# Substitutions in a minibinder against a Succinivibrionaceae GNAT domain protein

The surface covered by the binder comprised an exposed strand edge, a neighbouring hydrophobic loop and helix, and a further patch of nonpolar side chains bordered by aspartates. It belonged to an acetyltransferase (GNAT) domain-containing protein from Succinivibrionaceae. All structures and effects on binding were computational predictions, and none was measured.

Target sequence: MRLTVFHDYEPEPLWTKSLNKLIDPMNFNDIQQLGHVHLAVFNDGVVGISVTDNNHIVYIKVRDITRRRGVGKYLLEETNRFVLKNNESVIIDTGIFPASEQDGLAYFLETQGYIKSKDNDKIFIFRN

Starting binder, 64 residues: QNFSFLVTSMKKLSERQKKVFRKMAQELAKRKAKKTGKKVKKAEEFTDAEVERILAEYYSEYGQ

This is the structural model for those sequences.
């Protein structure tokens, strides 16, 4: 059994329930308007999603019950790989996320090799 | 690592992206109005501040 990340992939019908739970109250068509969609799938269920707009991560969500499986780590690694094909860096502005979640996100990004920008302490950058 | 993040800052979004979040805010307002019977205005009539407030409120209830 493997955790797989799909890039710009039309969700399989079997994934619909888990996907809709993860992205509620949006639907998949709405979330596609935000950018390139990356779906983390395990055992025919969507367990994580990220969305990229050029070299920025503008949306990321991981199901709470999967944290021990490294879903967030793997999703971010595959997201970085996708972006770095045509960009020199990956950027996430933690300031566009809810204030209550910003410190946890910043800590996580630092464990994943992101570096805080010296010009703005909310901006985190990954370079290859 | 526990992730349940949703973008709530409208300032740096493109107009296409803002439309998505206005639609989301409208849907959340409709769910709340279901209990009160009040009408909910069109998605395009939501201000950036209203969208951010509605999403933040949703996260405080749901983002546990």
């Amino acid at each position: 059994m493997r955790l797989t990340v799909f890039h710009d992939y039309e969700p399989e019908p079997l994934w619909t329930k888990s996907l809709n739970k993860l992205i509620d109250p949006m639907n998949f068509n709405d979330i596609q308007q935000l950018g390139h969609v990356h779906l983390a799938v395990f055992n025919d269920g969507v367990v994580g999603i990220s969305v990229t707009d050029n070299n920025h991560i503008v949306y990321i969500k991981v199901r709470d019950i999967t944290r021990r499986r490294g879903v967030g780590k793997y999703l971010l690694e595959e997201t970085n790989r996708f972006v770095l094909k045509n960009n020199e860096s990956v950027i996430i502005d933690t300031g566009i996320f809810p204030a209550s979640e910003q410190d946890g996100l910043a800590y996580f990004l630092e464990t994943q090799g992101y570096i805080k920008s010296k010009d703005n302490d909310k901006i985190f950058i990954f370079r290859n | 690592q526990n992730f349940s993040f949703l973008v709530t800052s409208m300032k740096k979004l493109s107009e296409r992206q803002k439309k998505v979040f206005r639609k989301m805010a409208q849907e959340l307002a409709k769910r709340k109005a279901k209990k009160t019977g009040k009408k909910v205005k069109k998605a395009e009539e939501f201000t950036d501040a209203e969208v951010e407030r509605i999403l933040a409120e949703y996260y405080s209830e749901y983002g546990q």

The binder's N-terminal strand paired with target V62, and the following loop ran past target I96 and P98. Its first helix lay across target P25, M26, D30, Q33 and L34, while its second reached target D24, P25 and P98. Each variant was made from, and compared with, the best design at that point, termed the template.

## L6Y and V20S

Predicted binding was essentially unchanged by L6Y with V20S, and the template was retained. In the binder's loop, L6 had only grazed the target, whereas tyrosine rested against target P98. In the first helix, V20 had contacted target D30, Q33 and L34; serine kept only D30 but hydrogen-bonded to its backbone, which may have offset the lost nonpolar contact.

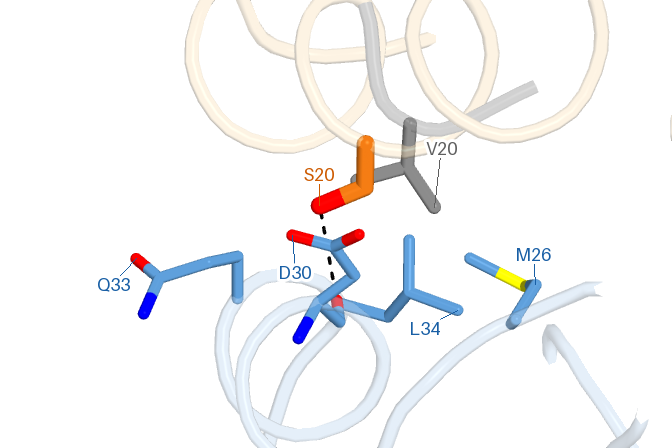
V20S beside target M26, D30, Q33 and L34, with the old side chain gray, the new one orange and target residues blue. In every panel, a dashed line is a polar contact in that particular model; a bond that most other predictions lack is treated as absent in the text.

## Q1Y and N2R

The variant carrying Q1Y and N2R was neither a better nor a poorer predicted binder and was set aside. Binder position 1 exchanged a marginal contact with target R67 for one with V62, and position 2 moved from the fringe of target D64 to that of V62, R63 and I65. Neither larger side chain became firmly seated.

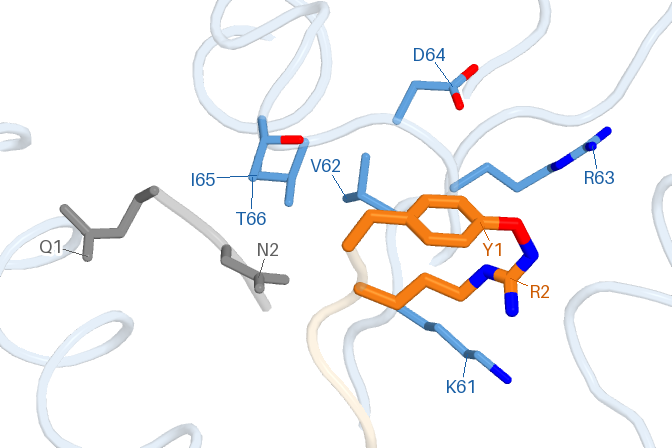
Q1Y and N2R near target K61 to T66, with the old binder superposed on the new pose.

## F5Y and S9K

Combining F5Y with S9K left predicted binding about the same, so neither was kept. On the binder's strand, F5 had nestled among target I60, F97, E101 and L105. Tyrosine lost that packing but formed a backbone hydrogen bond with I60. In the loop, lysine extended the contact of position 9 from target I96 to G95, plausibly through its aliphatic stem.

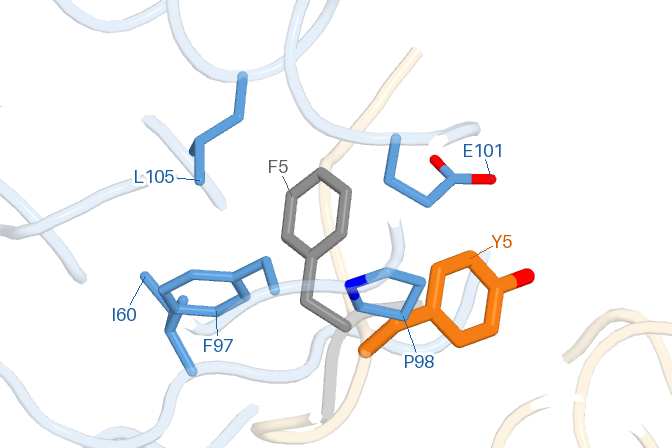
F5Y among target I60, F97, P98, E101 and L105.

## V20D

V20D gave a poorer predicted binder and was discarded. Valine had sat against target D30, Q33 and L34, but the variant could not be placed reliably, leaving its contacts unknown. Because neutral serine had been tolerated here alongside L6Y, repulsion from target D30 was a likelier cause than polarity alone.

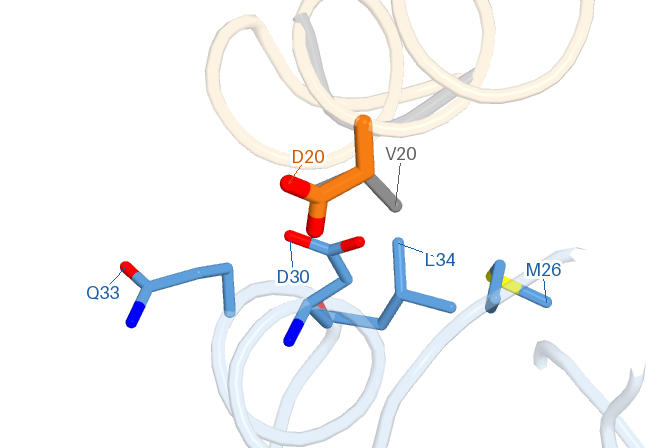
V20D superposed on the earlier design's pose, near target M26, D30, Q33 and L34.

## S9R and M24L

With S9R and M24L, predicted binding stayed level and the template stood. Arginine loosened the loop's contact with target I96, only skimming it and G95. In the first helix, leucine covered target P25 and M26 as methionine had, consistent with an exchange between hydrophobic side chains of similar size.

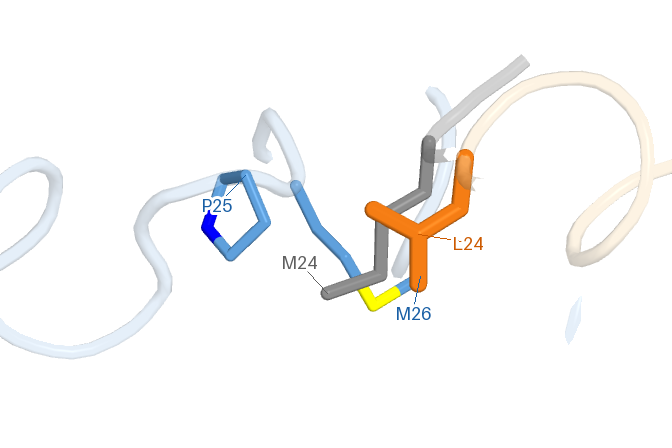
M24L opposite target P25 and M26.

## V7L

The single substitution V7L made no appreciable difference to predicted binding and was not adopted. Valine in the binder's loop had leaned on target I96, whereas leucine scarcely reached it. The longer side chain thus brought no closer fit.

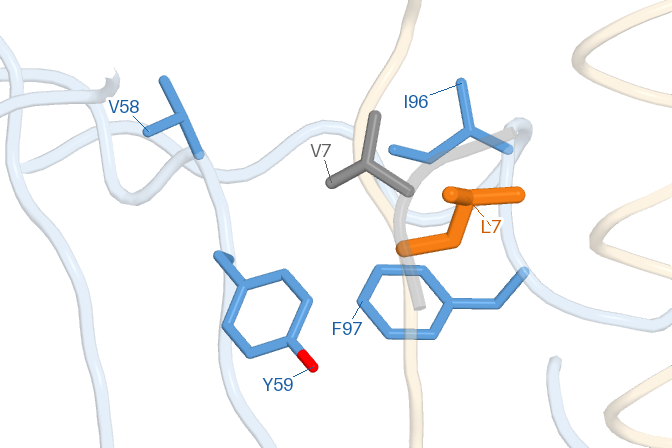
V7L with target V58, Y59, I96 and F97.

## S9N and M24F

S9N together with M24F yielded a comparable predicted binder, which did not replace the template. Asparagine preserved the contact with target I96 and hydrogen-bonded to the backbone of G95. Phenylalanine spanned target P25 and M26 and also reached D30, while binder K12 settled against target I96. The contacts did not explain why these additions brought no benefit.

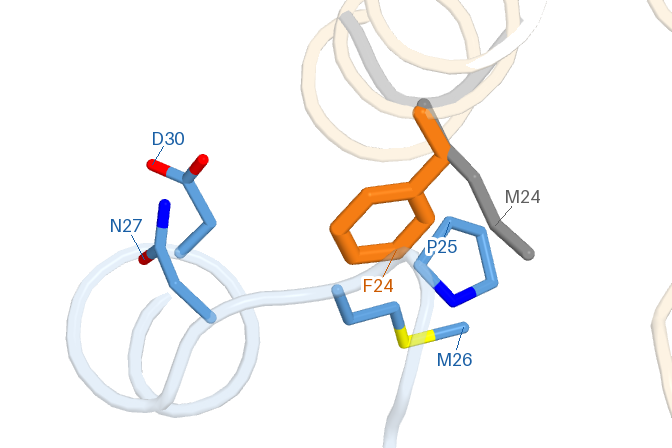
M24F beside target P25, M26, N27 and D30.

## Q1W and R16L

After Q1W and R16L, predicted binding was effectively unchanged, and both were dropped. The terminal glutamine had only brushed target R67, whereas tryptophan lay on target helix residues L105 and F108. Leucine in the binder's first helix gave up arginine's hydrogen bond and close contact with target Q33. A hydrophobic gain and a polar loss may have cancelled.

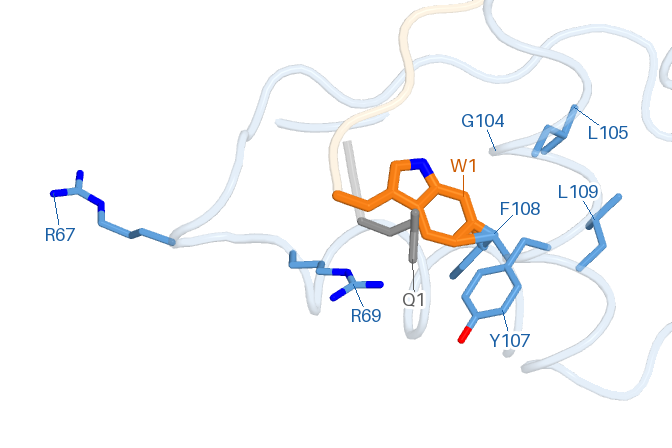
Q1W near target R67, L105, Y107 and F108.

## F5Y and F21Y

Pairing F5Y with F21Y had little effect on predicted binding, and the template was kept. This time binder Y5 held on to target F97, E101 and L105, although not I60. In the first helix, Y21 added target M26 to the existing contact with L34. Both aromatic sites appeared to tolerate a hydroxyl group.

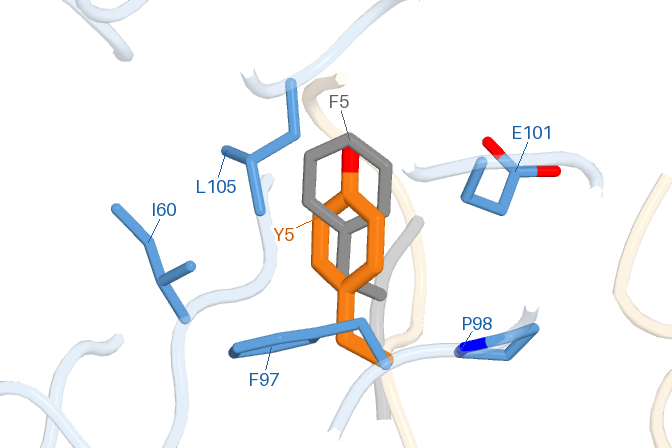
F5Y surrounded by target I60, F97, P98, E101 and L105.

## L6F and V7P

L6F with V7P improved predicted binding, and this variant became the template. Phenylalanine turned the glancing contacts of binder L6 into packing against target Y59. Proline retained valine's contact with target I96 and added F97, although binder K23 ceased to lie against target D30. Aromatic packing or a loop stiffened by proline could have been responsible, as the substitutions were not tested separately.

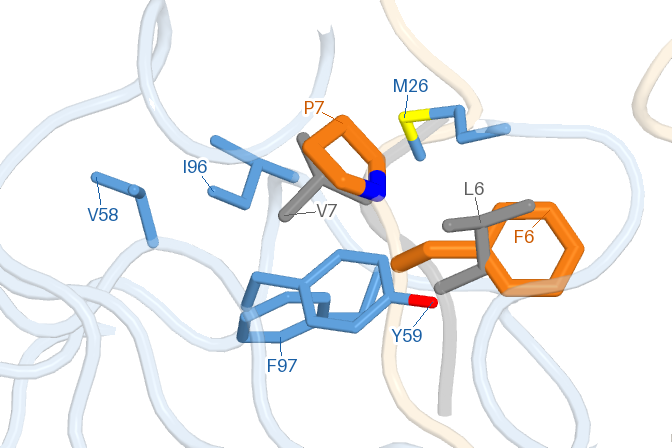
L6F and V7P with target V58, Y59, I96 and F97.

## Q1G and F3H

Predicted binding was reduced by Q1G with F3H, and the pair was rejected. In the new template, binder Q1 had rested on target F108, while glycine merely approached D64. On the strand, F3 had occupied a site formed by target I60, V62, G72 and F108; histidine preserved only the backbone hydrogen bond with V62. Its smaller, polar ring probably suited this nonpolar site less well, though Q1G may have contributed.

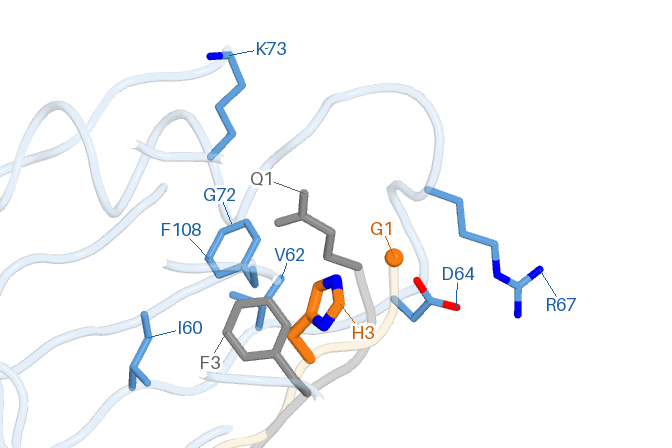
F3H and Q1G near target I60, V62, D64, G72 and F108.

## P7Y and F21W

The P7Y and F21W variant was a poorer predicted binder and was not carried forward. Tyrosine left proline's place against target I96 and F97, making only slight contact with F97 and P98. Tryptophan kept target L34 but lost M26. Backbone hydrogen bonds from binder F5 to target I60 and from binder T8 to target I96 also disappeared, and new packing by binder F3, F6 and V20 apparently did not compensate.

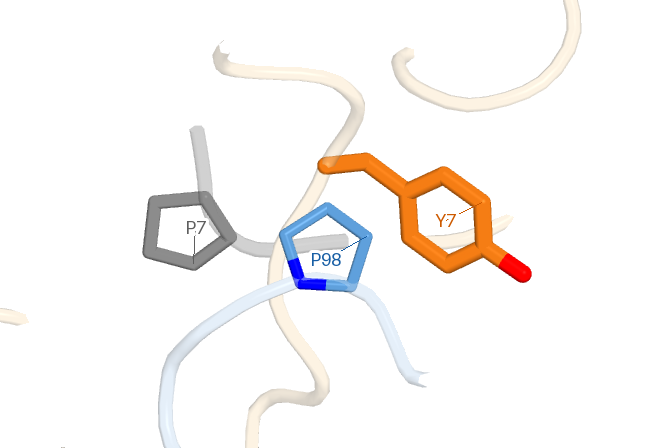
P7Y beside target P98, with the old binder overlaid on the new pose.

## P7Y

On its own, P7Y reduced predicted binding, so proline stayed. Tyrosine lay against target P98 instead of I96 and F97. The binder's strand also loosened: F3 lost its packing with target V62, S4 its contact with target K61, and F5 its backbone bond to target I60. This suggested that a bulky ring in the loop disturbed the adjoining strand pairing even without F21W.

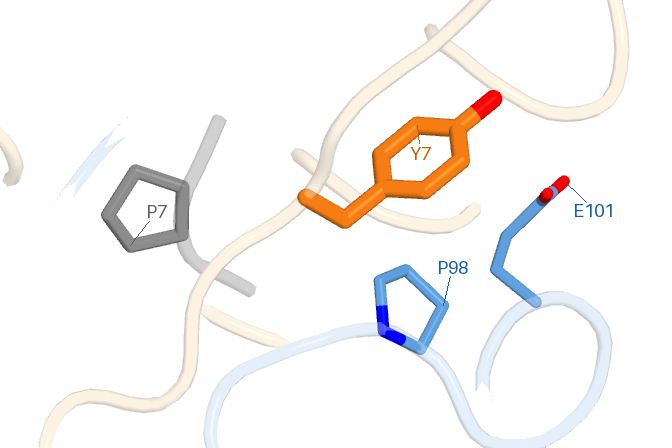
P7Y near target P98 and E101, with the old binder overlaid on the new pose.

## S9V

S9V produced a better predicted binder, which was adopted as the template. Like serine, valine contacted target I96, but it also formed a backbone hydrogen bond with that residue. Elsewhere, binder Y59 lost a hydrogen bond to target E101. Branching at the β-carbon may have favored an extended backbone suited to pairing. Lysine, arginine and asparagine lack this feature, although they had been tried with other substitutions and before proline entered the loop.

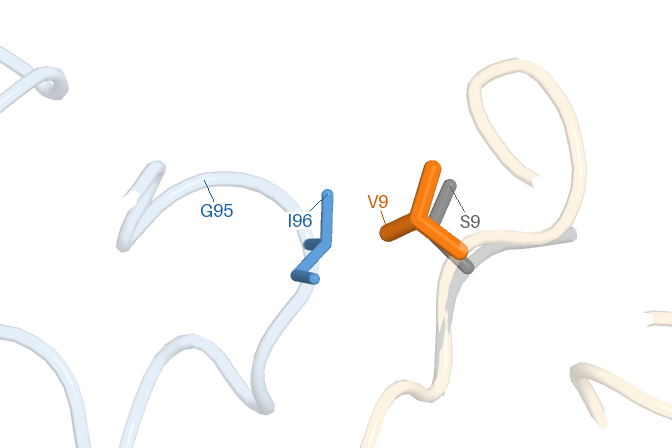
S9V next to target G95 and I96.

## S4F and F6M

With S4F and F6M, predicted binding was greatly improved, and both entered the template. Binder S4 had contacted only target K61, whereas phenylalanine covered both Y59 and K61. Methionine at position 6 kept target Y59 and relinquished K61. Binder P7 also gained target V58, and binder Q17 hydrogen-bonded to the backbone of target L34. A ring laid over a tyrosine and a lysine stem plausibly buried more nonpolar surface, but neither substitution could be credited alone.

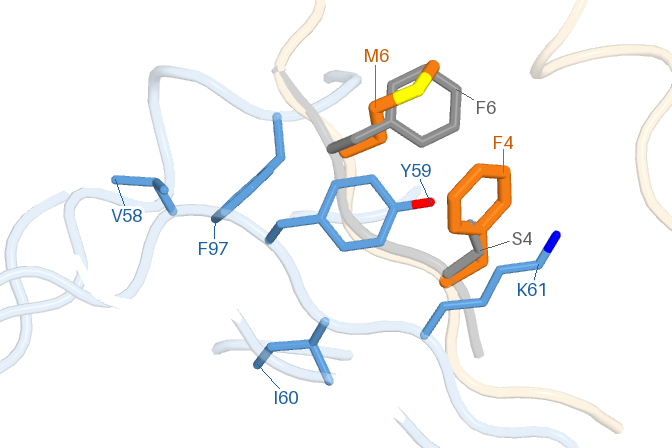
S4F and F6M with target V58, Y59, I60, K61 and F97.

## P7I and T8V

Introducing P7I and T8V made a far poorer predicted binder, and the template was retained. Isoleucine met target P98 in place of V58, I96 and F97. Binder T8 had contacted target P98 and formed a backbone hydrogen bond with I96, but valine only grazed I96. Binder F3, F4 and F5 lost target G72, Y59 and E101, respectively, although binder V20 and Y58 gained contacts. Since valine can form the same backbone bonds as threonine, the loop had probably shifted as a whole.

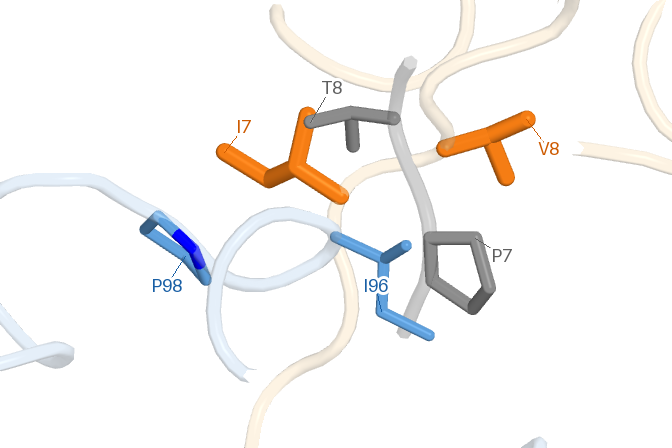
P7I and T8V near target I96 and P98, with the old binder superposed on the new pose.

## The design carrying S4F, L6M, V7P and S9V

The best design overall combined S4F, L6M, V7P and S9V and was a far better predicted binder than the starting design.

Final sequence: QNFFFMPTVMKKLSERQKKVFRKMAQELAKRKAKKTGKKVKKAEEFTDAEVERILAEYYSEYGQ

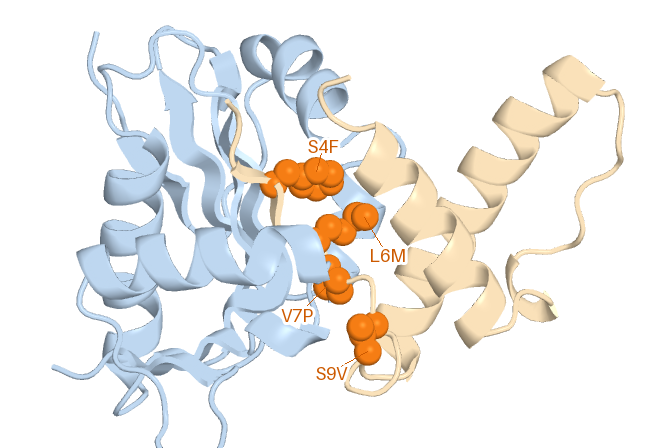
The whole final complex, with the target pale blue, the binder pale orange and side chains that differ from the start as orange spheres.

The predictions favored a binder strand paired with target I60 and V62 and bearing aromatic side chains on both faces. Binder F3 and F5 filled the largely hydrophobic surface around target F97, L105 and F108, while F4, accompanied by M6, covered target Y59 and K61. In the loop, they favored proline at position 7 against target V58, I96 and F97, followed by β-branched T8 and V9, whose backbones bonded to target I96.

The helices kept their original side chains. Nonpolar binder V20, F21, M24 and L28 covered target P25, M26 and L34, and binder K12, K23 and R31 formed salt bridges with target D93, D30 and D24, respectively. Other hydrophobic residues at binder position 24 and larger ones at the N-terminus were tolerated without evident gain. The predictions disfavored a negative charge at binder position 20 and tyrosine at position 7, as well as the paired changes Q1G with F3H and, most strongly, P7I with T8V.